The target is a bacterial acylphosphatase: MVSYPVLRLARRYVIGGRVQGVGFRFFAEEAAAREGLHGWVRNLPDGRVEISAEGDAEALERFERHIRHGPPAARIEQVEVDESAPTGRNTGFSIR

The starting nanobody, numbered sequentially along its chain: EVQLVESGGGLVQAGGSLRLSCVASGISFSGYMNAWYRQPPGNERDWVATIHKGNSNYADSVKGRFTVSRDNAKNTLYLQMNSLEPEDTATYYCWDSRGAIWGQGTLVTVSS

In silico complex, binder last:
Amino acid sequence: MVSYPVLRLARRYVIGGRVQGVGFRFFAEEAAAREGLHGWVRNLPDGRVEISAEGDAEALERFERHIRHGPPAARIEQVEVDESAPTGRNTGFSIR
Amino acid sequence: EVQLVESGGGLVQAGGSLRLSCVASGISFSGYMNAWYRQPPGNERDWVATIHKGNSNYADSVKGRFTVSRDNAKNTLYLQMNSLEPEDTATYYCWDSRGAIWGQGTLVTVSS
């Protein structure tokens, strides 16, 4: 049996709009946990939300689509996405 | 086919208590994230509380006064609201992380 490596990616998101006070961080944590992704989410002082997520490429794509919709009451106006080298660490996903 | 039905709202004096219920059909709440939102008259819908896997989180304005809970056997989400204030006046809605649907909501009016 030949095993193939799972493609692992890491991305950083900065999300603007009406995104704080709408349950966004908890929404992101649940979505990331469901996809087995590692990283974190935090509120930025300027009203934006920042996410670091790492894991299986297909899981990350599903997560990103979910985040672009957001929780109820969110109004997502901007999503900045940056690719980064994956760390390979399985930290779990936390709210900072 | 999926329905969320909120109930338990009404008129209450400041300092009073209410318990809201949300019964789901067509889906099961078990294993998923659920939340309460509220829309004050003339304002945007605001997050109130979230429950997931036994963990509960609350908006600062309701922390210590409101408690979210779930009865999986009855497929019902609850919001216990104590020490109500006039600013808690709103239509309250329940939400499930899988659905894009809202129920009709239940109106809570807190008089001073």
């Amino acid at each position: 049996m030949v095993s193939y490596p799972v493609l692992r990616l890491a991305r950083r998101y900065v999300i603007g709009g009406r995104v704080q006070g709408v349950g966004f961080r908890f929404f992101a944590e649940e979505a990331a946990a469901r996809e087995g992704l590692h990283g974190w989410v935090r509120n930025l002082p300027d009203g934006r939300v920042e996410i670091s997520a790492e894991g299986d490429a297909e899981a990350l794509e599903r997560f990103e689509r979910h985040i672009r919709h957001g929780p109820p009451a969110a109004r997502i106006e901007q999503v900045e996405v940056d690719e980064s080298a994956p760390t390979g660490r399985n930290t779990g996903f936390s709210i900072r | 086919e999926v329905q969320l039905v909120e109930s338990g709202g009404g008129l209450v004096q400041a300092g009073g208590s209410l318990r809201l219920s949300c019964v789901a059909s067509g889906i099961s709440f078990s294993g998923y994230m659920n939340a309460w939102y509220r829309q004050p008259p003339g304002n945007e819908r605001d997050w109130v509380a979230t429950i997931h896997k036994g963990n509960s989180n609350y908006a600062d304005s309701v922390k210590g006064r409101f408690t979210v809970s779930r009865d999986n056997a009855k497929n019902t989400l609850y919001l216990q609201m104590n020490s109500l204030e006039p600013e808690d006046t709103a239509t309250y809605y329940c939400w499930d992380s899988r659905g894009a649907i809202w129920g009709q909501g239940t109106l809570v009016t807190v008089s001073s």

All structures and binding outcomes here come from computation, and none has been measured.

## Mutant 1

N57Y+W95E+S97H puts a tyrosine in the nanobody's CDR2, and an acid and a histidine in CDR3. The starting design has no reliable pose, so the old residues have no known partners.

The mutant ranks worse. It also lacks a dependable pose, leaving no contacts to explain why.

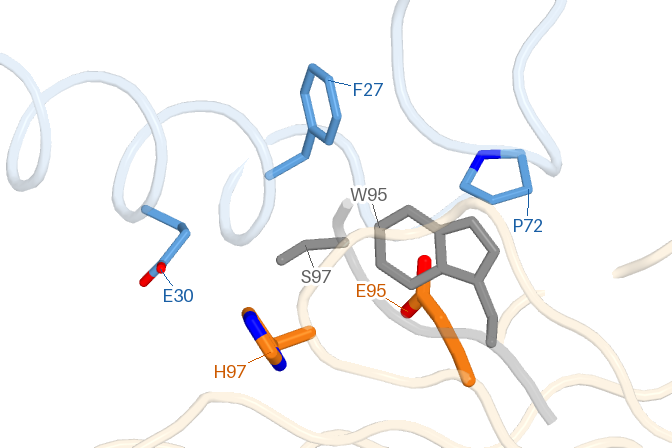
W95E+S97H near target F27, E30 and P72, with old side chains gray, new ones orange and target residues blue. Here and below, any dashes link polar atoms that lie close in one sampled model; the text goes by what most predictions agree on, which may be fewer bonds.

## Mutant 2

N57Y+W95F+S97D changes the same positions in the starting design, this time keeping a ring at 95 and placing the acid at 97.

The predicted effect is negative, and the binding mode remains uncertain.

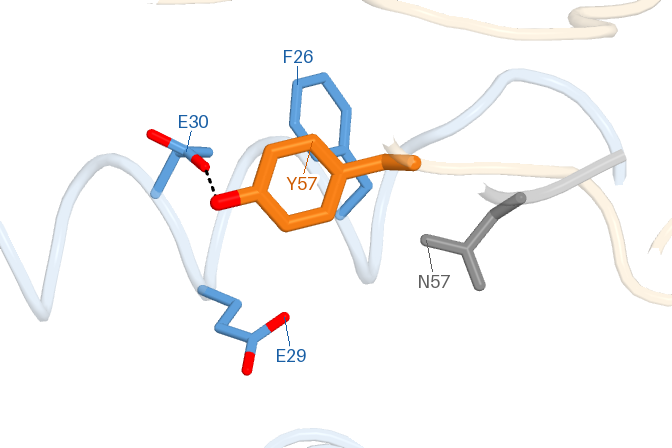
N57Y with target F26, E29 and E30.

## Mutant 3

M33Q+N57Y+W95V makes CDR1 position 33 polar, brings back the tyrosine and shrinks 95.

This is a poorer predicted binder than the start, again without a settled pose. Every mutant so far adds Y57 and removes W95, so those effects cannot be separated.

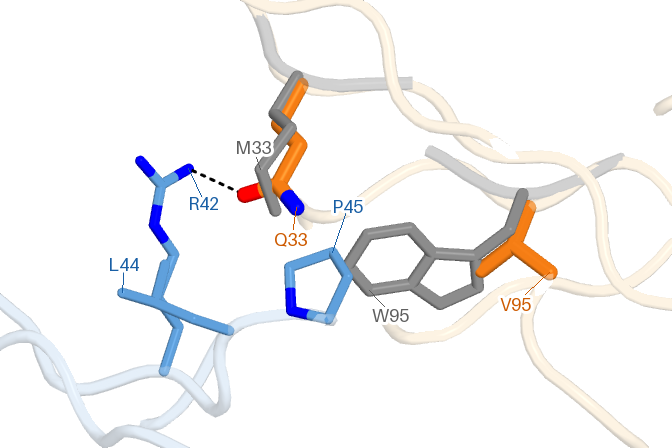
M33Q+W95V with target R42, L44 and P45, the old binder overlaid on the new pose.

## Mutant 4

H52L+S56T+R98E, also made on the starting design, swaps a CDR2 histidine for leucine, adds a methyl group at 56 and reverses a charge in CDR3.

It ranks better and becomes the best design so far. A credible pose appears, with L52 against target E30, while T56 and E98 make no lasting contact. Leucine may suit the nonpolar stem of that glutamate, though any of the mutations could contribute.

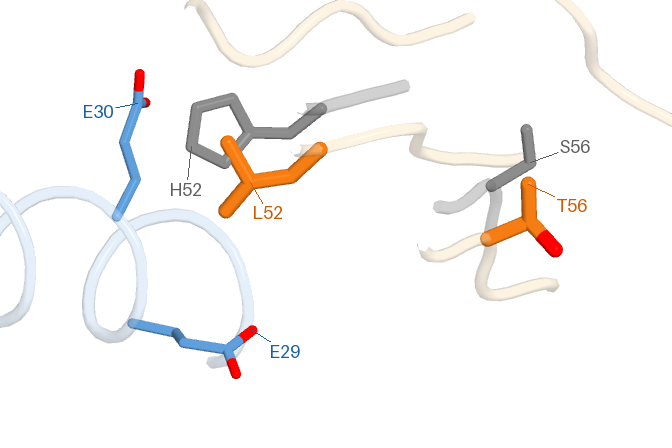
H52L+S56T with target E29 and E30.

## Mutant 5

G31Y+L52I+N57D alters a CDR1 glycine with no stable contact, the leucine on target E30, and an asparagine resting on target F26.

The combination is predicted to impair binding severely, and the pose becomes unreliable. Isoleucine's earlier branch or the loss of glycine's flexibility could be responsible, but no contacts are available to decide.

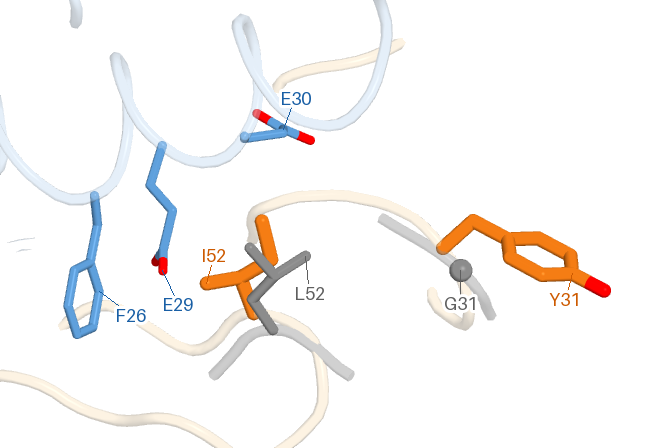
L52I+G31Y with target F26, E29 and E30.

## Mutant 6

Y32V+L52Y+S97A replaces three residues around target E30: binder Y32 grazes it, L52 leans on it and S97 hydrogen-bonds to it.

The mutant ranks worse and has no trustworthy pose. Alanine cannot make serine's hydrogen bond, and tyrosine may be too large for position 52.

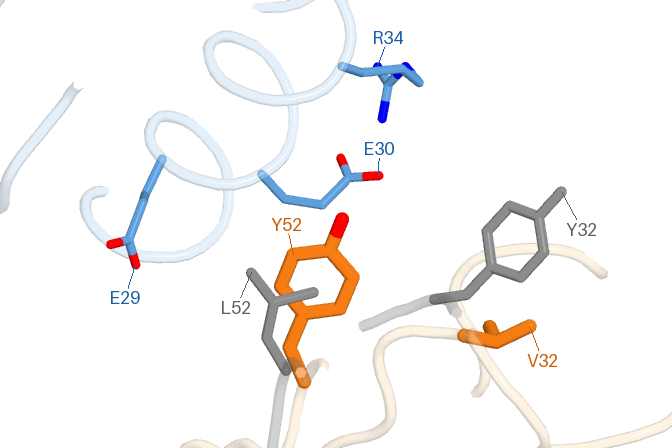
L52Y+Y32V with target E29, E30 and R34.

## Mutant 7

K53R+N55R+S97F places arginines at two CDR2 positions without steady partners, and trades the serine bonded to target E30 for a ring.

The predicted effect is positive, making this the best design so far. R53 and R55 form salt bridges with target E30 and E29, respectively. F97 lies across target F27, E30, A31, R34 and H66, and binder E98 now pairs with R34. Binder M33, Y37 and W47 lose hydrogen bonds, but charge pairing and broader packing probably outweigh that.

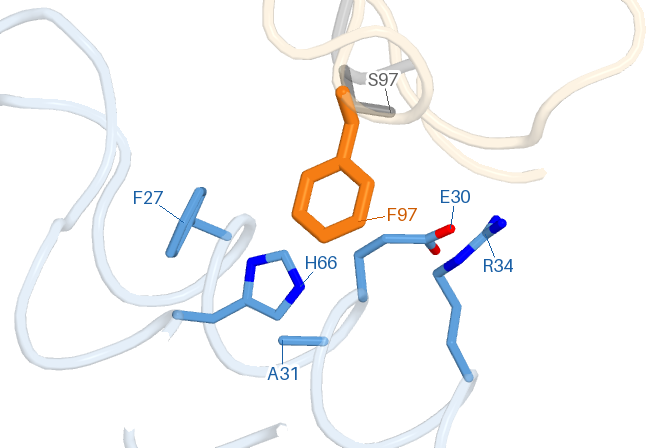
S97F with target F27, E30, A31, R34 and H66.

## Mutant 8

R55Y+W95L+F97L removes the arginine paired with target E29, the tryptophan on target F27 and P72, and the newly added phenylalanine.

It is a far poorer predicted binder, with no convincing pose. Giving up a salt bridge and both CDR3 rings together probably removes too much support.

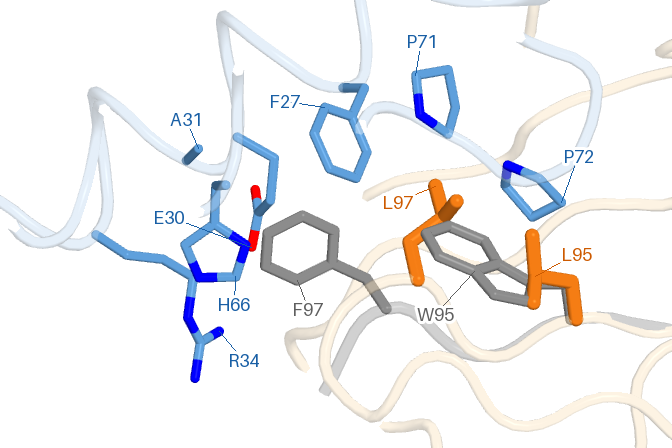
F97L+W95L overlaid on the earlier design's pose, with target F27, E30, A31, R34, H66, P71 and P72.

## Mutant 9

R55S+N57D+A100N changes the partner of target E29, the asparagine on target F26, and a CDR3 alanine with no regular contact.

The mutant ranks worse. D57 stays on F26 and gains a salt bridge to target R25, S55 touches F26, and N100 finds no partner. Binder T50 and L52 move onto F26 as W47 leaves it. The lost bridge to E29 is a plausible cost.

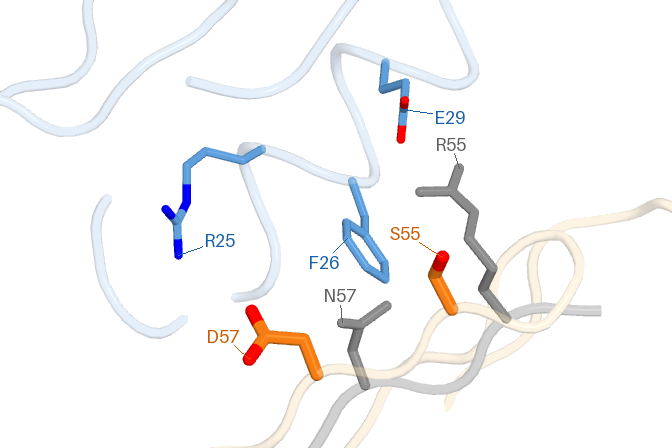
N57D+R55S with target R25, F26 and E29.

## Mutant 10

Y32F+R53Q+F97W strips the hydroxyl from a tyrosine skimming target E30 and R34, neutralizes the arginine paired with E30, and enlarges the ring on the target's F27 patch.

These mutations are predicted to be damaging. F32 only brushes R34, Q53 has no steady contact, and W97 misses target H66. Binder M33 and W95 both lose F27, suggesting that the larger ring displaces its neighbors.

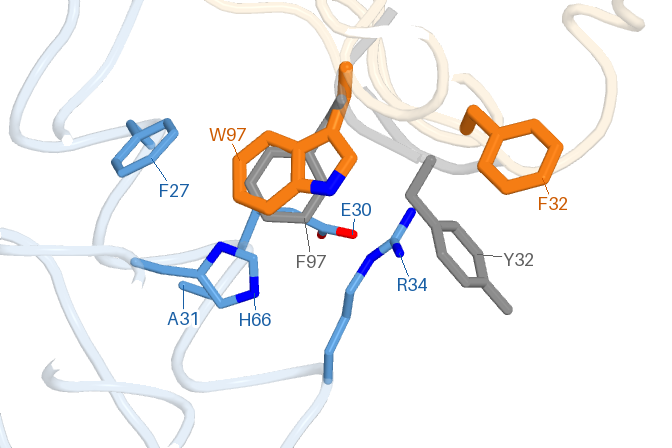
F97W+Y32F with target F27, E30, A31, R34 and H66.

## Mutant 11

Y32L+M33I+F97W revisits the peripheral tyrosine and the ring at 97, and changes a methionine spanning target F26, F27 and E30.

Again the predicted effect is negative. L32 makes no stable contact, I33 keeps only E30, and W97 misses target R34 and H66. Binder W95 loses F27 in both mutants carrying W97, which strengthens the case for crowding.

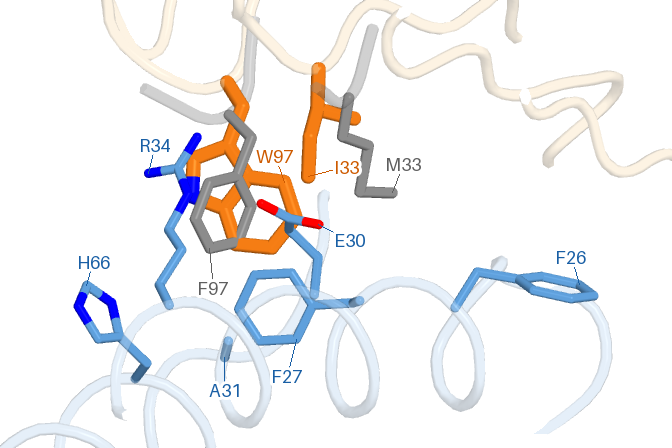
F97W+M33I with target F26, F27, E30, A31, R34 and H66.

## Mutant 12

M33L+N57D+A100D puts leucine in place of that methionine, and acids in place of the asparagine on target F26 and the unengaged alanine.

The set is predicted to improve binding and becomes the best design so far. L33 holds target F26 and E30, D57 stays on F26, and D100 grazes target H69. Binder T50, L52 and R55 gather around F26 while W47 withdraws, so better enclosure of that ring may explain the gain. Unlike mutant 9, this one combines D57 with an intact R55 salt bridge.

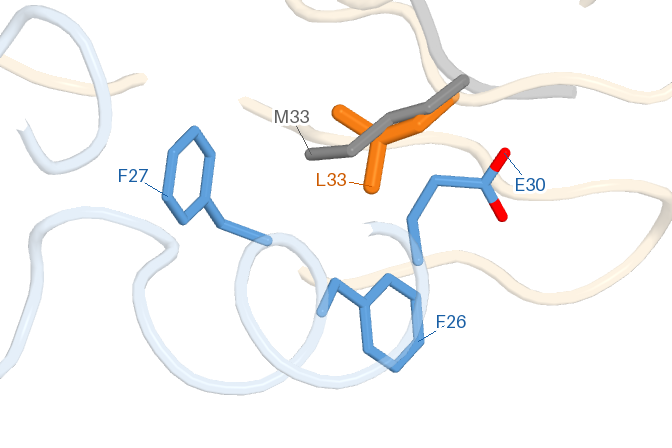
M33L with target F26, F27 and E30.

## Mutant 13

R55K+D57I+F97Y changes the arginine on target F26 and E29, the aspartate on F26, and the ring that reaches target H66.

It ranks far worse. Y97 keeps most of its packing and hydrogen-bonds to H66, and I57 still touches F26, but K55 scarcely reaches E29 and leaves F26. Positive charge alone seems insufficient at 55, although the other mutations may share the blame.

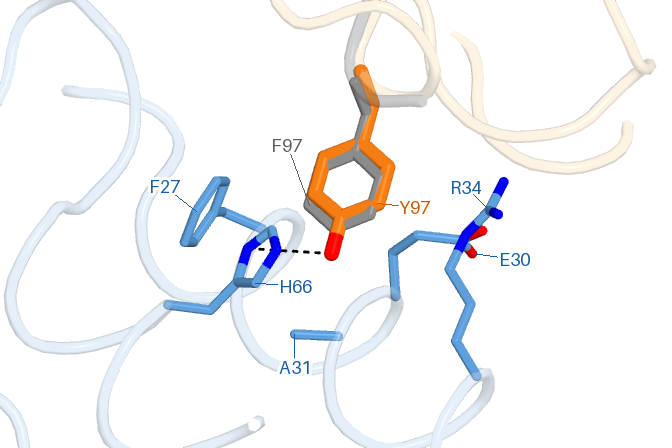
F97Y with target F27, E30, A31, R34 and H66.

## Mutant 14

Y32H+L33F+T50V+L52Y alters the tyrosine at the edge of target E30, the threonine on target F26, and both leucines that touch F26 and E30.

The predicted effect is strongly negative, and no reliable pose remains. Two added rings may overfill the space around F26.

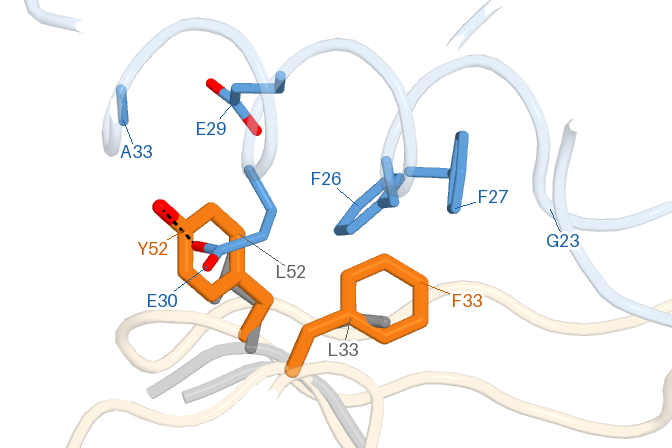
L33F+L52Y with target G23, F26, F27, E29, E30 and A33.

## Mutant 15

L33F+T50L+L52F enlarges the same three residues around target F26, leaving binder Y32 alone.

This too is a far poorer predicted binder with an uncertain pose. Since Y32 is retained and the new ring at 52 has no hydroxyl, excess bulk is the simplest shared explanation.

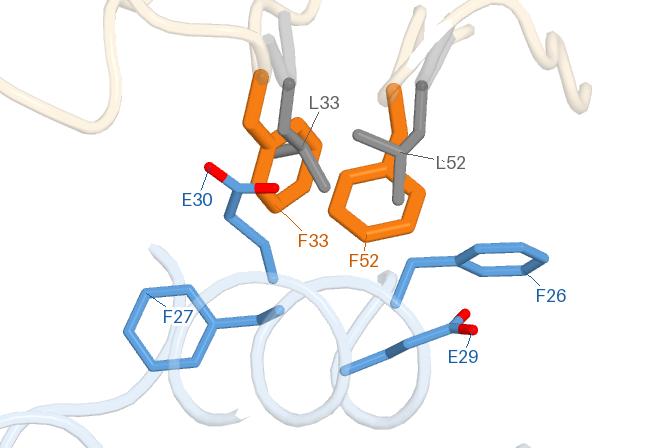
L33F+L52F with target F26, F27, E29 and E30.

## Mutant 16

T56D+D57H+F97V changes a threonine grazing target F26, the aspartate resting on it, and the broadly packed phenylalanine.

The mutant ranks worse. D56 has no steady partner, H57 stays on F26, and V97 touches only target F27. Binder W47 returns to F26 and D100 bonds to target H69, but T50, L52 and R55 all leave F26, which may be the greater loss.

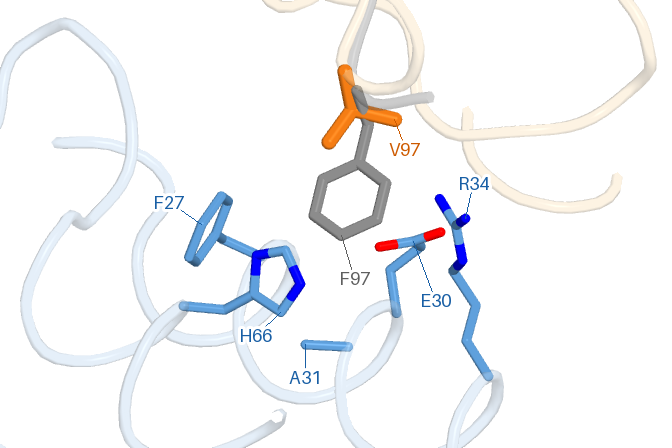
F97V with target F27, E30, A31, R34 and H66.

## Mutant 17

Y32K+G54D+F97N+G99F replaces the tyrosine brushing target E30, two glycines without steady contacts, and the ring spanning target F27 to H66.

The combination is predicted to be advantageous and is kept. N97 hydrogen-bonds to E30, as serine once did, while K32, D54 and F99 make no lasting contact. The ring's packing disappears, as do the bonds from binder E98 to target R34 and binder R45 to target R18. The contacts do not explain the gain, though replacing glycines might steady the loops.

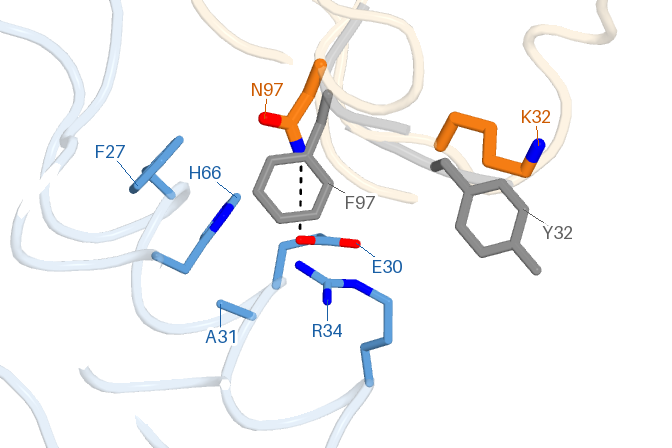
F97N+Y32K with target F27, E30, A31, R34 and H66.

## What the target wants

Mutant 17 is the best design overall. It carries forward mutants 4, 7 and 12, ranks far better than the start and has a confidently predicted interface.

Its sequence: EVQLVESGGGLVQAGGSLRLSCVASGISFSGKLNAWYRQPPGNERDWVATILRDRTDYADSVKGRFTVSRDNAKNTLYLQMNSLEPEDTATYYCWDNEFDIWGQGTLVTVSS

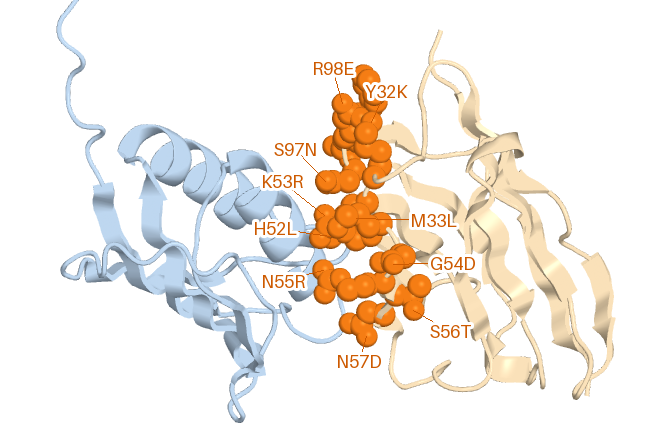
The final complex, with the target pale blue, the binder pale orange and side chains that differ from the start as orange spheres.

The predictions favor surrounding target F26 with binder L33, T50, L52, R55 and D57. The leucines also cover target E30, while R55 and D57 form salt bridges with target E29 and R25. In CDR3, they favor tryptophan at 95, against target F27 and P72. Position 97 can offer phenylalanine's packing or, as in the final design, asparagine's hydrogen bond to E30.

The unchanged framework supplies the rest. Binder E44 and D46 pair with target R18, and W47 covers target G21 to G23. Binder Y37 and W102 meet target P72, with Y37 also bonding to its backbone and touching target A73.

The predictions disfavor rings at 33 and 52, tryptophan at 97, and replacing R55 or W95. Because every mutation came with others, these are patterns across mutants rather than isolated effects.